A tryptophan lying just ahead of the two active-site cysteines is the landmark of this site on thioredoxin from Clostridium, the target of a 72-residue minibinder.

The target sequence was: MKVIDENNFENEAGKGLVLVDFFATWCGPCQRLTPVLEDIQGDFDGKVKFLKSDIDESRSLAKKFSVMSVPTMVVLKDGIPVDRMVGYMSPEDIKAKLQTHL

The binder started as: GVDIDEIIKLVNGDHPDFGAIAEIVKDYSLEERVELYRLAKKESPRLVGAIKSAYELLPDQDEETLDYIFSQ

Co-folded model of the target and the binder:
């Protein structure tokens, strides 16, 4: 999964359906979520683009989306937030959320 | 003093809640924020990370003050 920041956000996440996983390296639940997202992203190839953002490296992007805890997954459609998932979630629950936006 | 036990509780869940930490510490003096940071360093890297994120949310913190706190 590609890590983005405020400098490449518009280029990477400005079009289509995108999931951004906001994480921190000190966050245990974030570490558990990464393999879940890497496993399911193939099921959404060509449908949903999966990206990550480190809240300690890109504070302005985290602030832009009002991220107050980690992990937080924000679903964007054409750069606009349409959904949000806070905390660890099972692959089934993440897929179900994403399906509602297809 | 500072109450680190409440803050530890917010970090130990399924999603460390630095927004909630920010609400607890928003009325802390500079001395209290430094003391909490020092206590956090004794506890764990996760607590340090969450507290730094919380301090970054505070409206009355400038970058110079944060640099001072985090150098302690």
């Amino acid at each position: 999964m590609k890590v983005i920041d405020e400098n490449n956000f518009e280029n990477e996440a400005g079009k289509g359906l995108v999931l951004v996983d906001f994480f921190a390296t000190w966050c245990g639940p974030c570490q558990r979520l990464t393999p879940v997202l890497e496993d399911i992203q193939g099921d959404f190839d060509g449908k949903v683009k999966f990206l990550k953002s480190d809240i300690d490296e890109s504070r302005s992007l985290a602030k832009k989306f009002s991220v107050m805890s980690v992990p937080t997954m924000v679903v964007l459609k054409d750069g606009i937030p349409v959904d949000r998932m806070v905390g660890y979630m099972s692959p089934e629950d993440i897929k179900a959320k994403l399906q509602t936006h297809l | 003093g500072v109450d680190i036990d409440e803050i530890i509780k917010l970090v130990n869940g399924d999603h460390p809640d630095f927004g909630a930490i920010a609400e607890i510490v928003k009325d802390y003096s500079l001395e209290e924020r430094v003391e909490l940071y020092r206590l956090a360093k004794k506890e764990s890297p996760r607590l340090v990370g969450a507290i730094k994120s919380a301090y970054e949310l505070l409206p009355d913190q400038d970058e110079e003050t944060l640099d001072y706190i985090f150098s302690q």

All structures and effects on binding were computed with a model, not measured.

In the starting design, a binder loop ran across the site. Its H15 lay against target V86 and G87, and its P16 against target W26 and P29. Binder F18 nestled among target I55 and V67 through V70, while backbone hydrogen bonds tied P16 to target V70, and F18 and G19 to target M68. From the binder's fourth helix, A50, E56 and L57 met target W26, R59 and M68, respectively.

Round 1 tried G49→W in the fourth helix, which, from what the model said, likely diminished binding greatly. The glycine had only grazed target W26, and with tryptophan the binder could not be placed reliably. There was probably too little room for so large a ring.

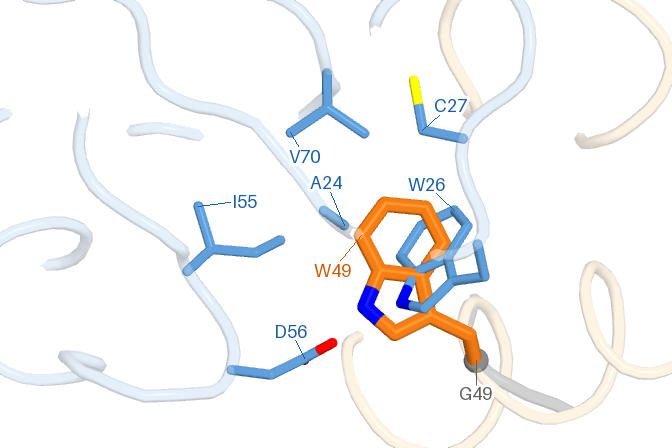
G49→W laid onto the earlier design's pose, with the old residue in gray, the new side chain in orange and target residues, including W26, I55 and V70, in blue. In every panel, a dashed line is a polar contact in that particular model; the text counts only contacts that most of the models share.

Under the L57→V variant of round 2, interaction with the target was predicted to be about the same. The shorter valine still reached target M68, although binder F18 lost its contact with target V70. Leucine was retained.

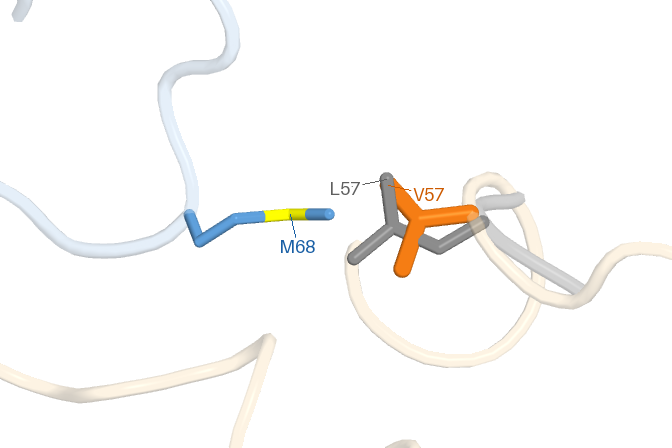
L57→V beside target M68.

As for D14→F in round 3, the binder ended up with far worse predicted binding. The loop aspartate had brushed target P29, P71, G87 and Y88, whereas the phenylalanine variant had no dependable docking arrangement. Those faint contacts did not explain so large a loss.

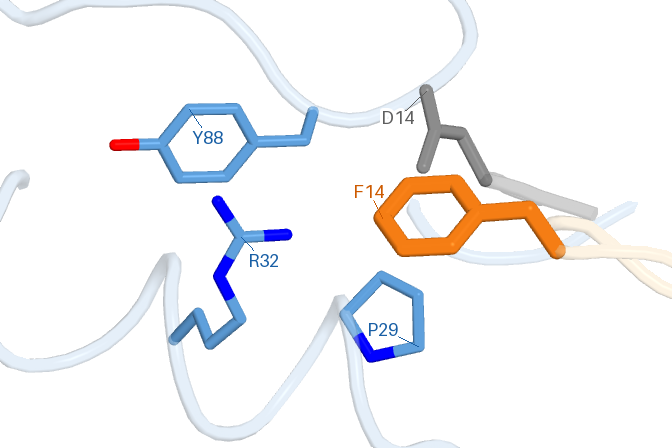
D14→F with target P29, R32 and Y88.

In round 4, the model indicated that H15→W likely diminished binding. Histidine had rested against target V86 and G87, and tryptophan left the binder's placement uncertain, perhaps because its double ring did not fit there. The starting sequence remained the best design so far.

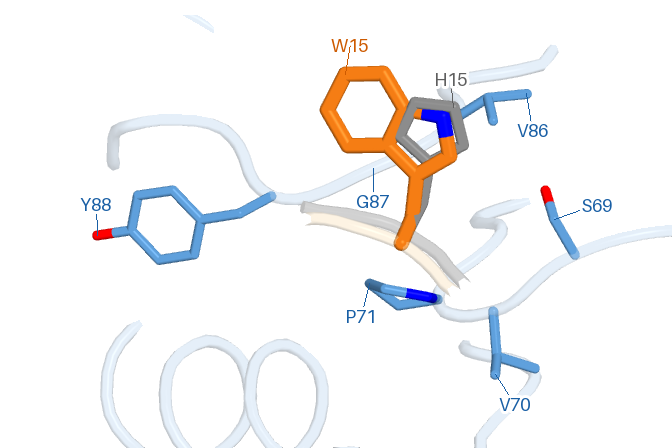
H15→W with target S69, P71, V86 and G87.

With R46→Q in round 5, interaction was predicted to be favoured. The arginine, on the fourth helix, had skimmed target W26 and G28, and glutamine skimmed only W26. Shedding a long, charged side chain that did little may have helped, but the contacts offered no clear cause. The replacement was carried forward.

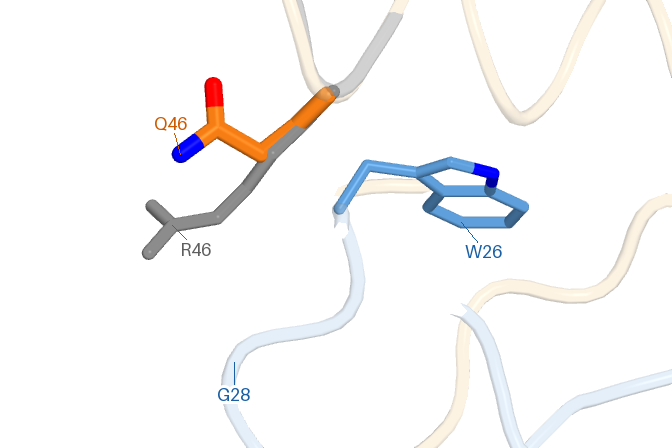
R46→Q near target W26 and G28.

Round 6 brought H15→Y, and the binder ended up binding worse in the model than the best design so far. Tyrosine kept the contacts that histidine now made with target S69, V86 and G87, but binder D17 lost touch with S69. As with tryptophan, a larger ring seemed to suit this loop poorly.

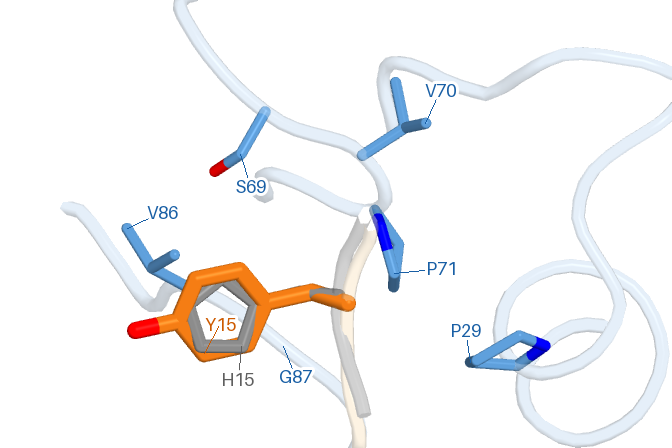
H15→Y with target S69, V86 and G87.

According to the model, G49→Y in round 7 likely weakened binding severely. Glycine's glancing contact with target W26 gave way to a complex that could not be predicted with confidence, again suggesting that the helix passed too close to the target to admit a ring.

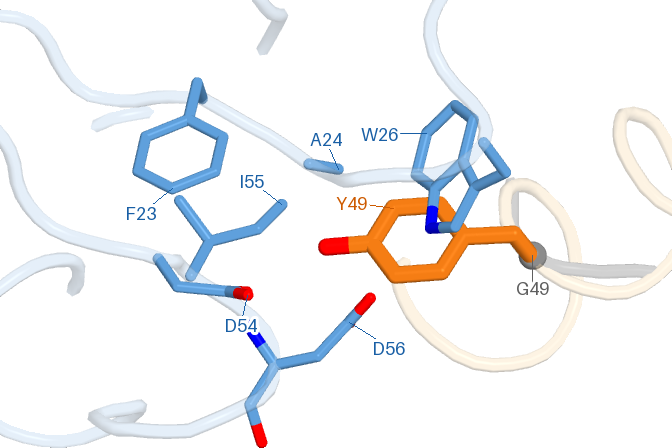
G49→Y laid onto the earlier design's pose, with target A24, W26, I55 and D56.

Under the D17→N variant of round 8, the computed interaction was favoured. Both loop residues lay against target S69, but with asparagine a salt bridge appeared between binder D14 and target R32. Removing a charge while keeping the shape may have let the loop settle more favourably. N17 joined Q46 in the best design so far.

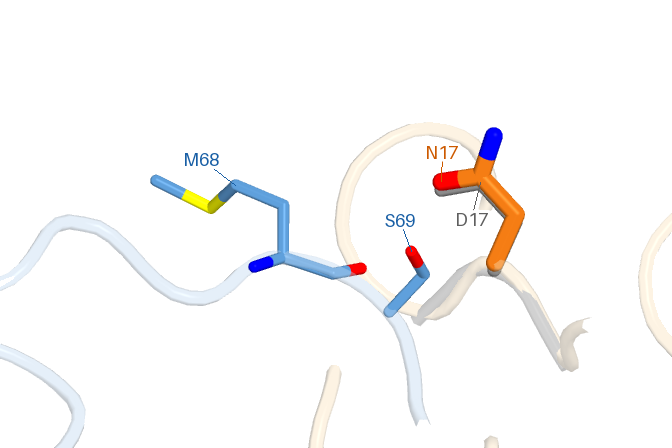
D17→N beside target M68 and S69.

As for A50→I in round 9, predicted binding ended up far worse. Alanine's methyl group had sat against target W26, and with isoleucine no trustworthy arrangement emerged. The branched side chain was probably too bulky for the gap between helix and tryptophan.

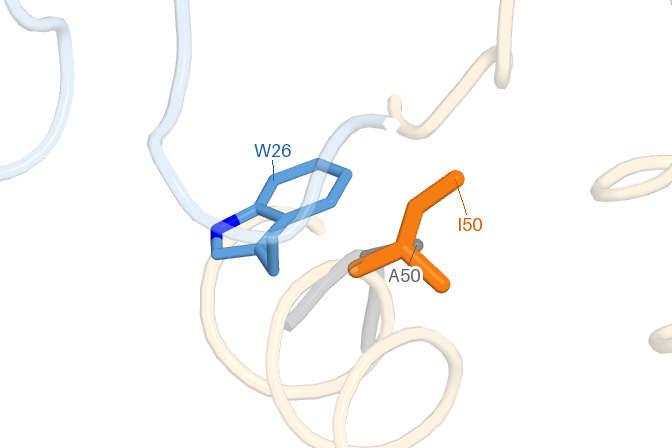
A50→I beside target W26.

From what the model said of round 10, Q46→F likely diminished binding greatly. By now the glutamine leaned on target W26 and hydrogen-bonded to the backbone of target G28, whereas the phenylalanine variant could not be docked with any certainty. A phenyl ring cannot make that bond, and its rigid bulk may have added to the cost.

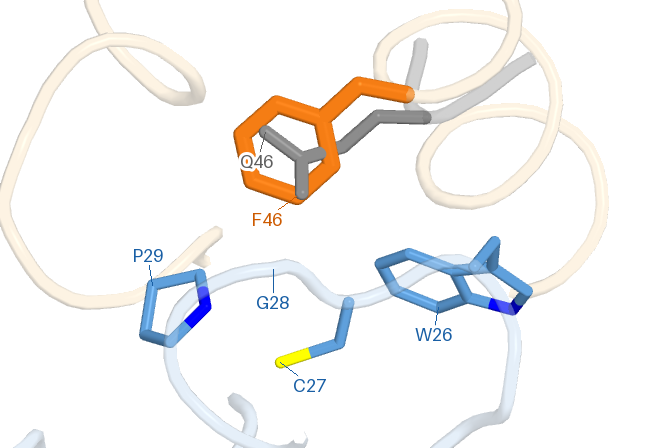
Q46→F with target W26, C27, G28 and P29.

With E56→D in round 11, interaction was expected to be essentially unaffected. The aspartate preserved the packing and salt bridge with target R59 and added a bridge to target K63. Elsewhere, binder P16 gained contact with target V70, while binder D14 lost its bridge to target R32. These changes may have cancelled out, and glutamate stayed.

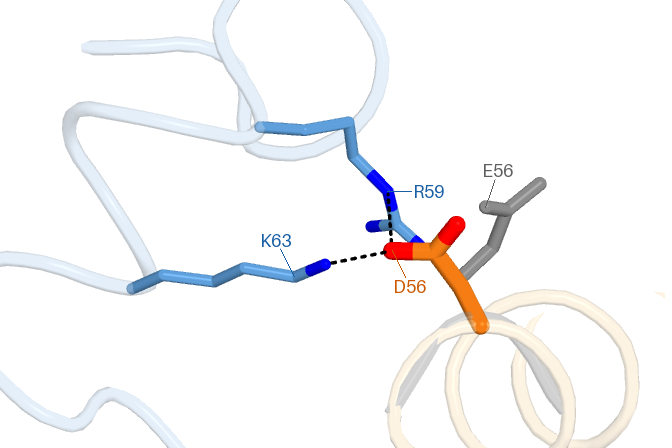
E56→D with target R59 and K63.

After P16→I in round 12, the binder ended up binding far better in the model. Isoleucine kept proline's contacts with target W26 and P29 and its backbone hydrogen bond with target V70, and it also reached target C27. It plausibly filled the hydrophobic hollow at the active site more completely, outweighing the packing lost between binder H15 and target S69 and between binder Q46 and target W26. This became the best design so far.

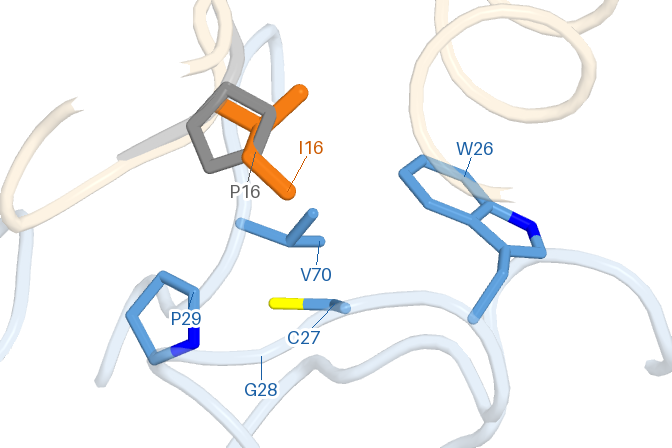
P16→I among target W26, C27, P29 and V70.

Round 13 made the replacement I16→F, which the model suggested would sharply diminish binding. Phenylalanine held on to target W26, P29 and V70 but no longer met C27, and binder Q46 lost its hydrogen bond to target G28. Shape appeared to matter as well as hydrophobicity, with a flat ring unable to go where the branched chain had gone.

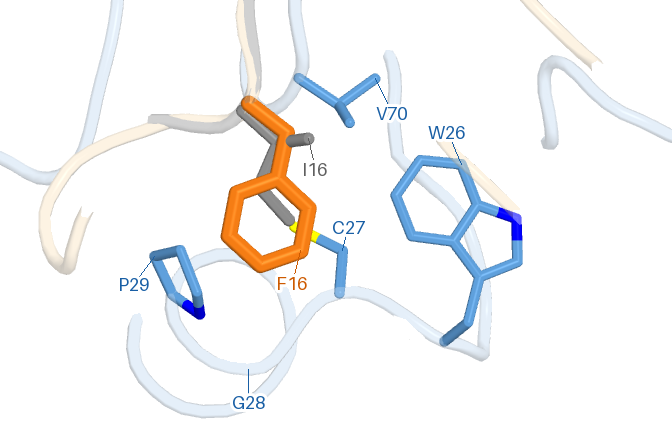
I16→F among target W26, C27, G28 and P29.

Under the A50→L variant of round 14, interaction was predicted to be strongly disfavoured. Although larger than alanine, leucine made only marginal contact with target W26, and the bond from binder Q46 to target G28 disappeared. When a bigger side chain packs less well, it may be pushing the surfaces apart, a reading that also fitted the earlier isoleucine at this position.

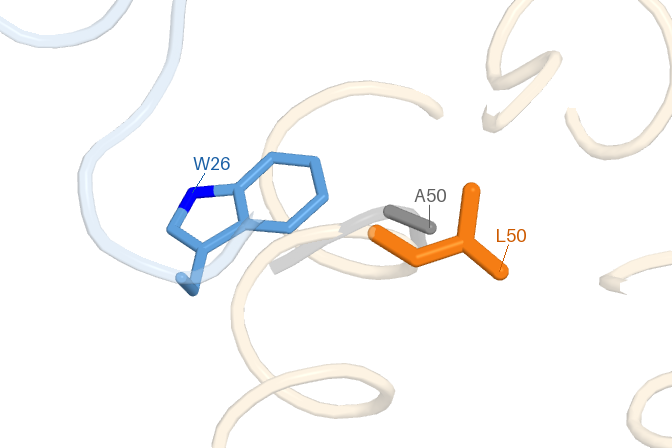
A50→L beside target W26.

As for E56→A in round 15, the modelled binder bound about as well as before. In the best design so far, glutamate touched target R59 without forming a salt bridge, and alanine touched it too. The charge therefore seemed dispensable, but the replacement was not adopted.

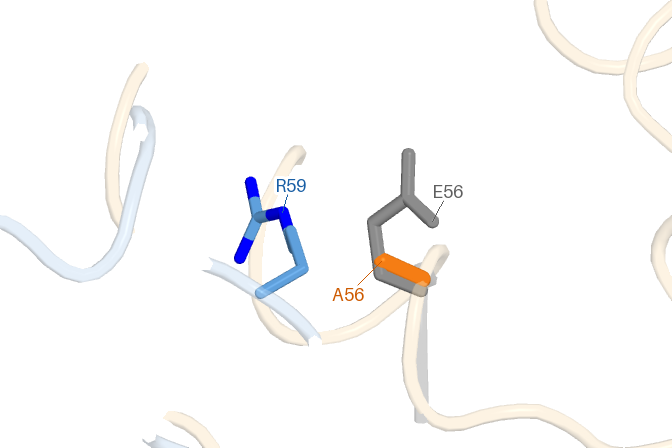
E56→A beside target R59.

By the model's account, D14→Y in round 16 likely had little effect on binding. Tyrosine gave up the salt bridge to target R32 but kept the packing and backbone hydrogen bond that aspartate now made with target Y88, and binder I16 gained a backbone hydrogen bond to target S69. The contrast with D14→F might reflect the hydroxyl group or the replacements adopted in between, and the contacts did not settle which. Aspartate was kept.

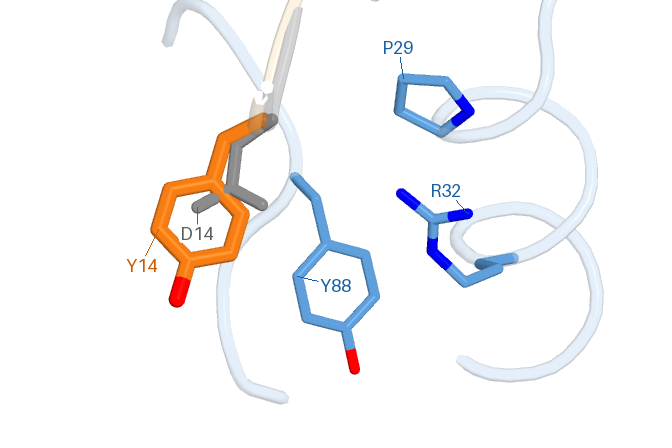
D14→Y with target P29, R32 and Y88.

With P45→R in round 17, the computed interaction was largely unaffected. Proline, on the fourth helix, had scarcely reached target W26, whereas arginine lay against it and hydrogen-bonded to target T25. The cost of ordering a flexible side chain may have offset these contacts, and proline stayed.

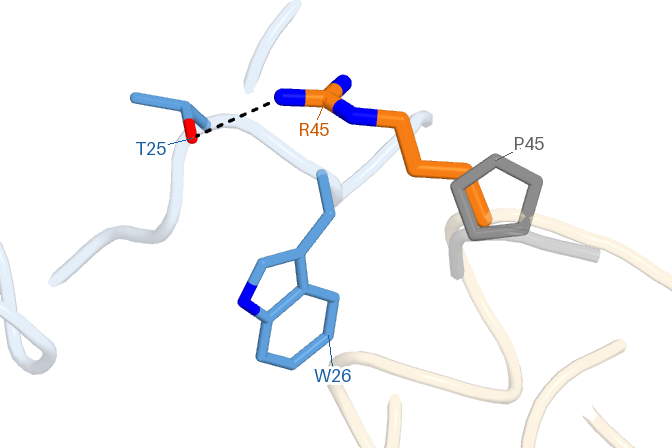
P45→R with target T25 and W26.

Following G49→D in round 18, the binder ended up with worse predicted binding. Aspartate made fuller contact with target W26 than glycine had, and binder I16 gained a backbone hydrogen bond to target S69. The loss was milder than with the aromatic rings, consistent with less crowding, although shielding a carboxylate from water may also have been costly.

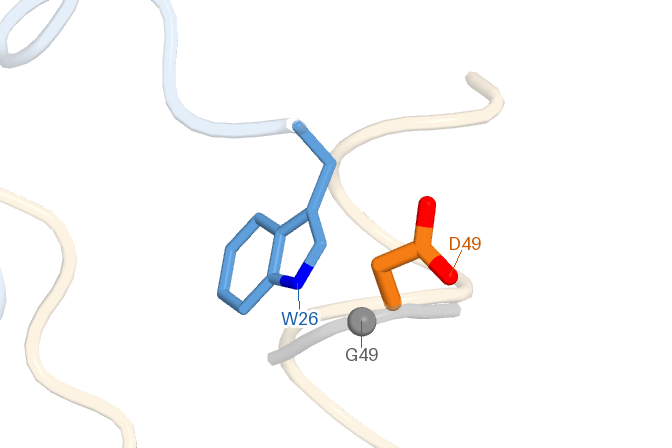
G49→D beside target W26.

In round 19, the model said that L57→I likely left binding about the same. Leucine by then only brushed target M68, as did isoleucine, and binder E56 came near the like-charged target D56. As valine had suggested, this position seemed tolerant of similar aliphatic side chains. The replacement was not kept.

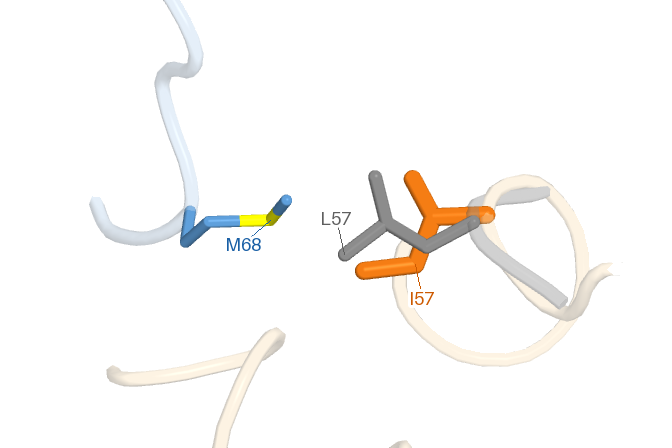
L57→I beside target M68.

The best design overall was the one from round 12, carrying P16→I + D17→N + R46→Q, and it was predicted to bind far better than the start.

Its sequence was: GVDIDEIIKLVNGDHINFGAIAEIVKDYSLEERVELYRLAKKESPQLVGAIKSAYELLPDQDEETLDYIFSQ

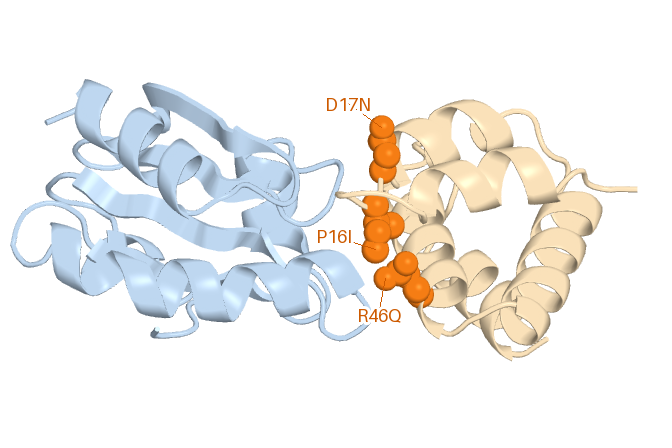
The whole final complex, with the target in pale blue, the binder in pale orange and the side chains changed by P16→I + D17→N + R46→Q as orange spheres.

For this target, the predictions favoured a binder whose backbone hydrogen-bonded to target M68, V70 and Y88, with closely fitted side chains around those bonds. The largest gain came from isoleucine at binder position 16, against target W26, C27 and P29, where both proline and phenylalanine fared much worse. Beside it, histidine was preferred to larger rings at 15, and neutral asparagine to aspartate at 17. Binder F18 covered the patch around target I55 and V67 through V70, although neither it nor G19 was ever varied.

On the binder's fourth helix, the predictions favoured glutamine at 46, able to hydrogen-bond to the backbone of target G28, and very small residues facing target W26, namely glycine at 49 and alanine at 50. Larger residues at those two positions and phenylalanine at 46 were the changes to avoid there. Aspartate was a safe choice at loop position 14, where aromatic replacements gave mixed results. Binder positions 45, 56 and 57 tolerated the replacements tried, but an extra hydrogen bond or salt bridge at these margins brought no clear gain in predicted binding.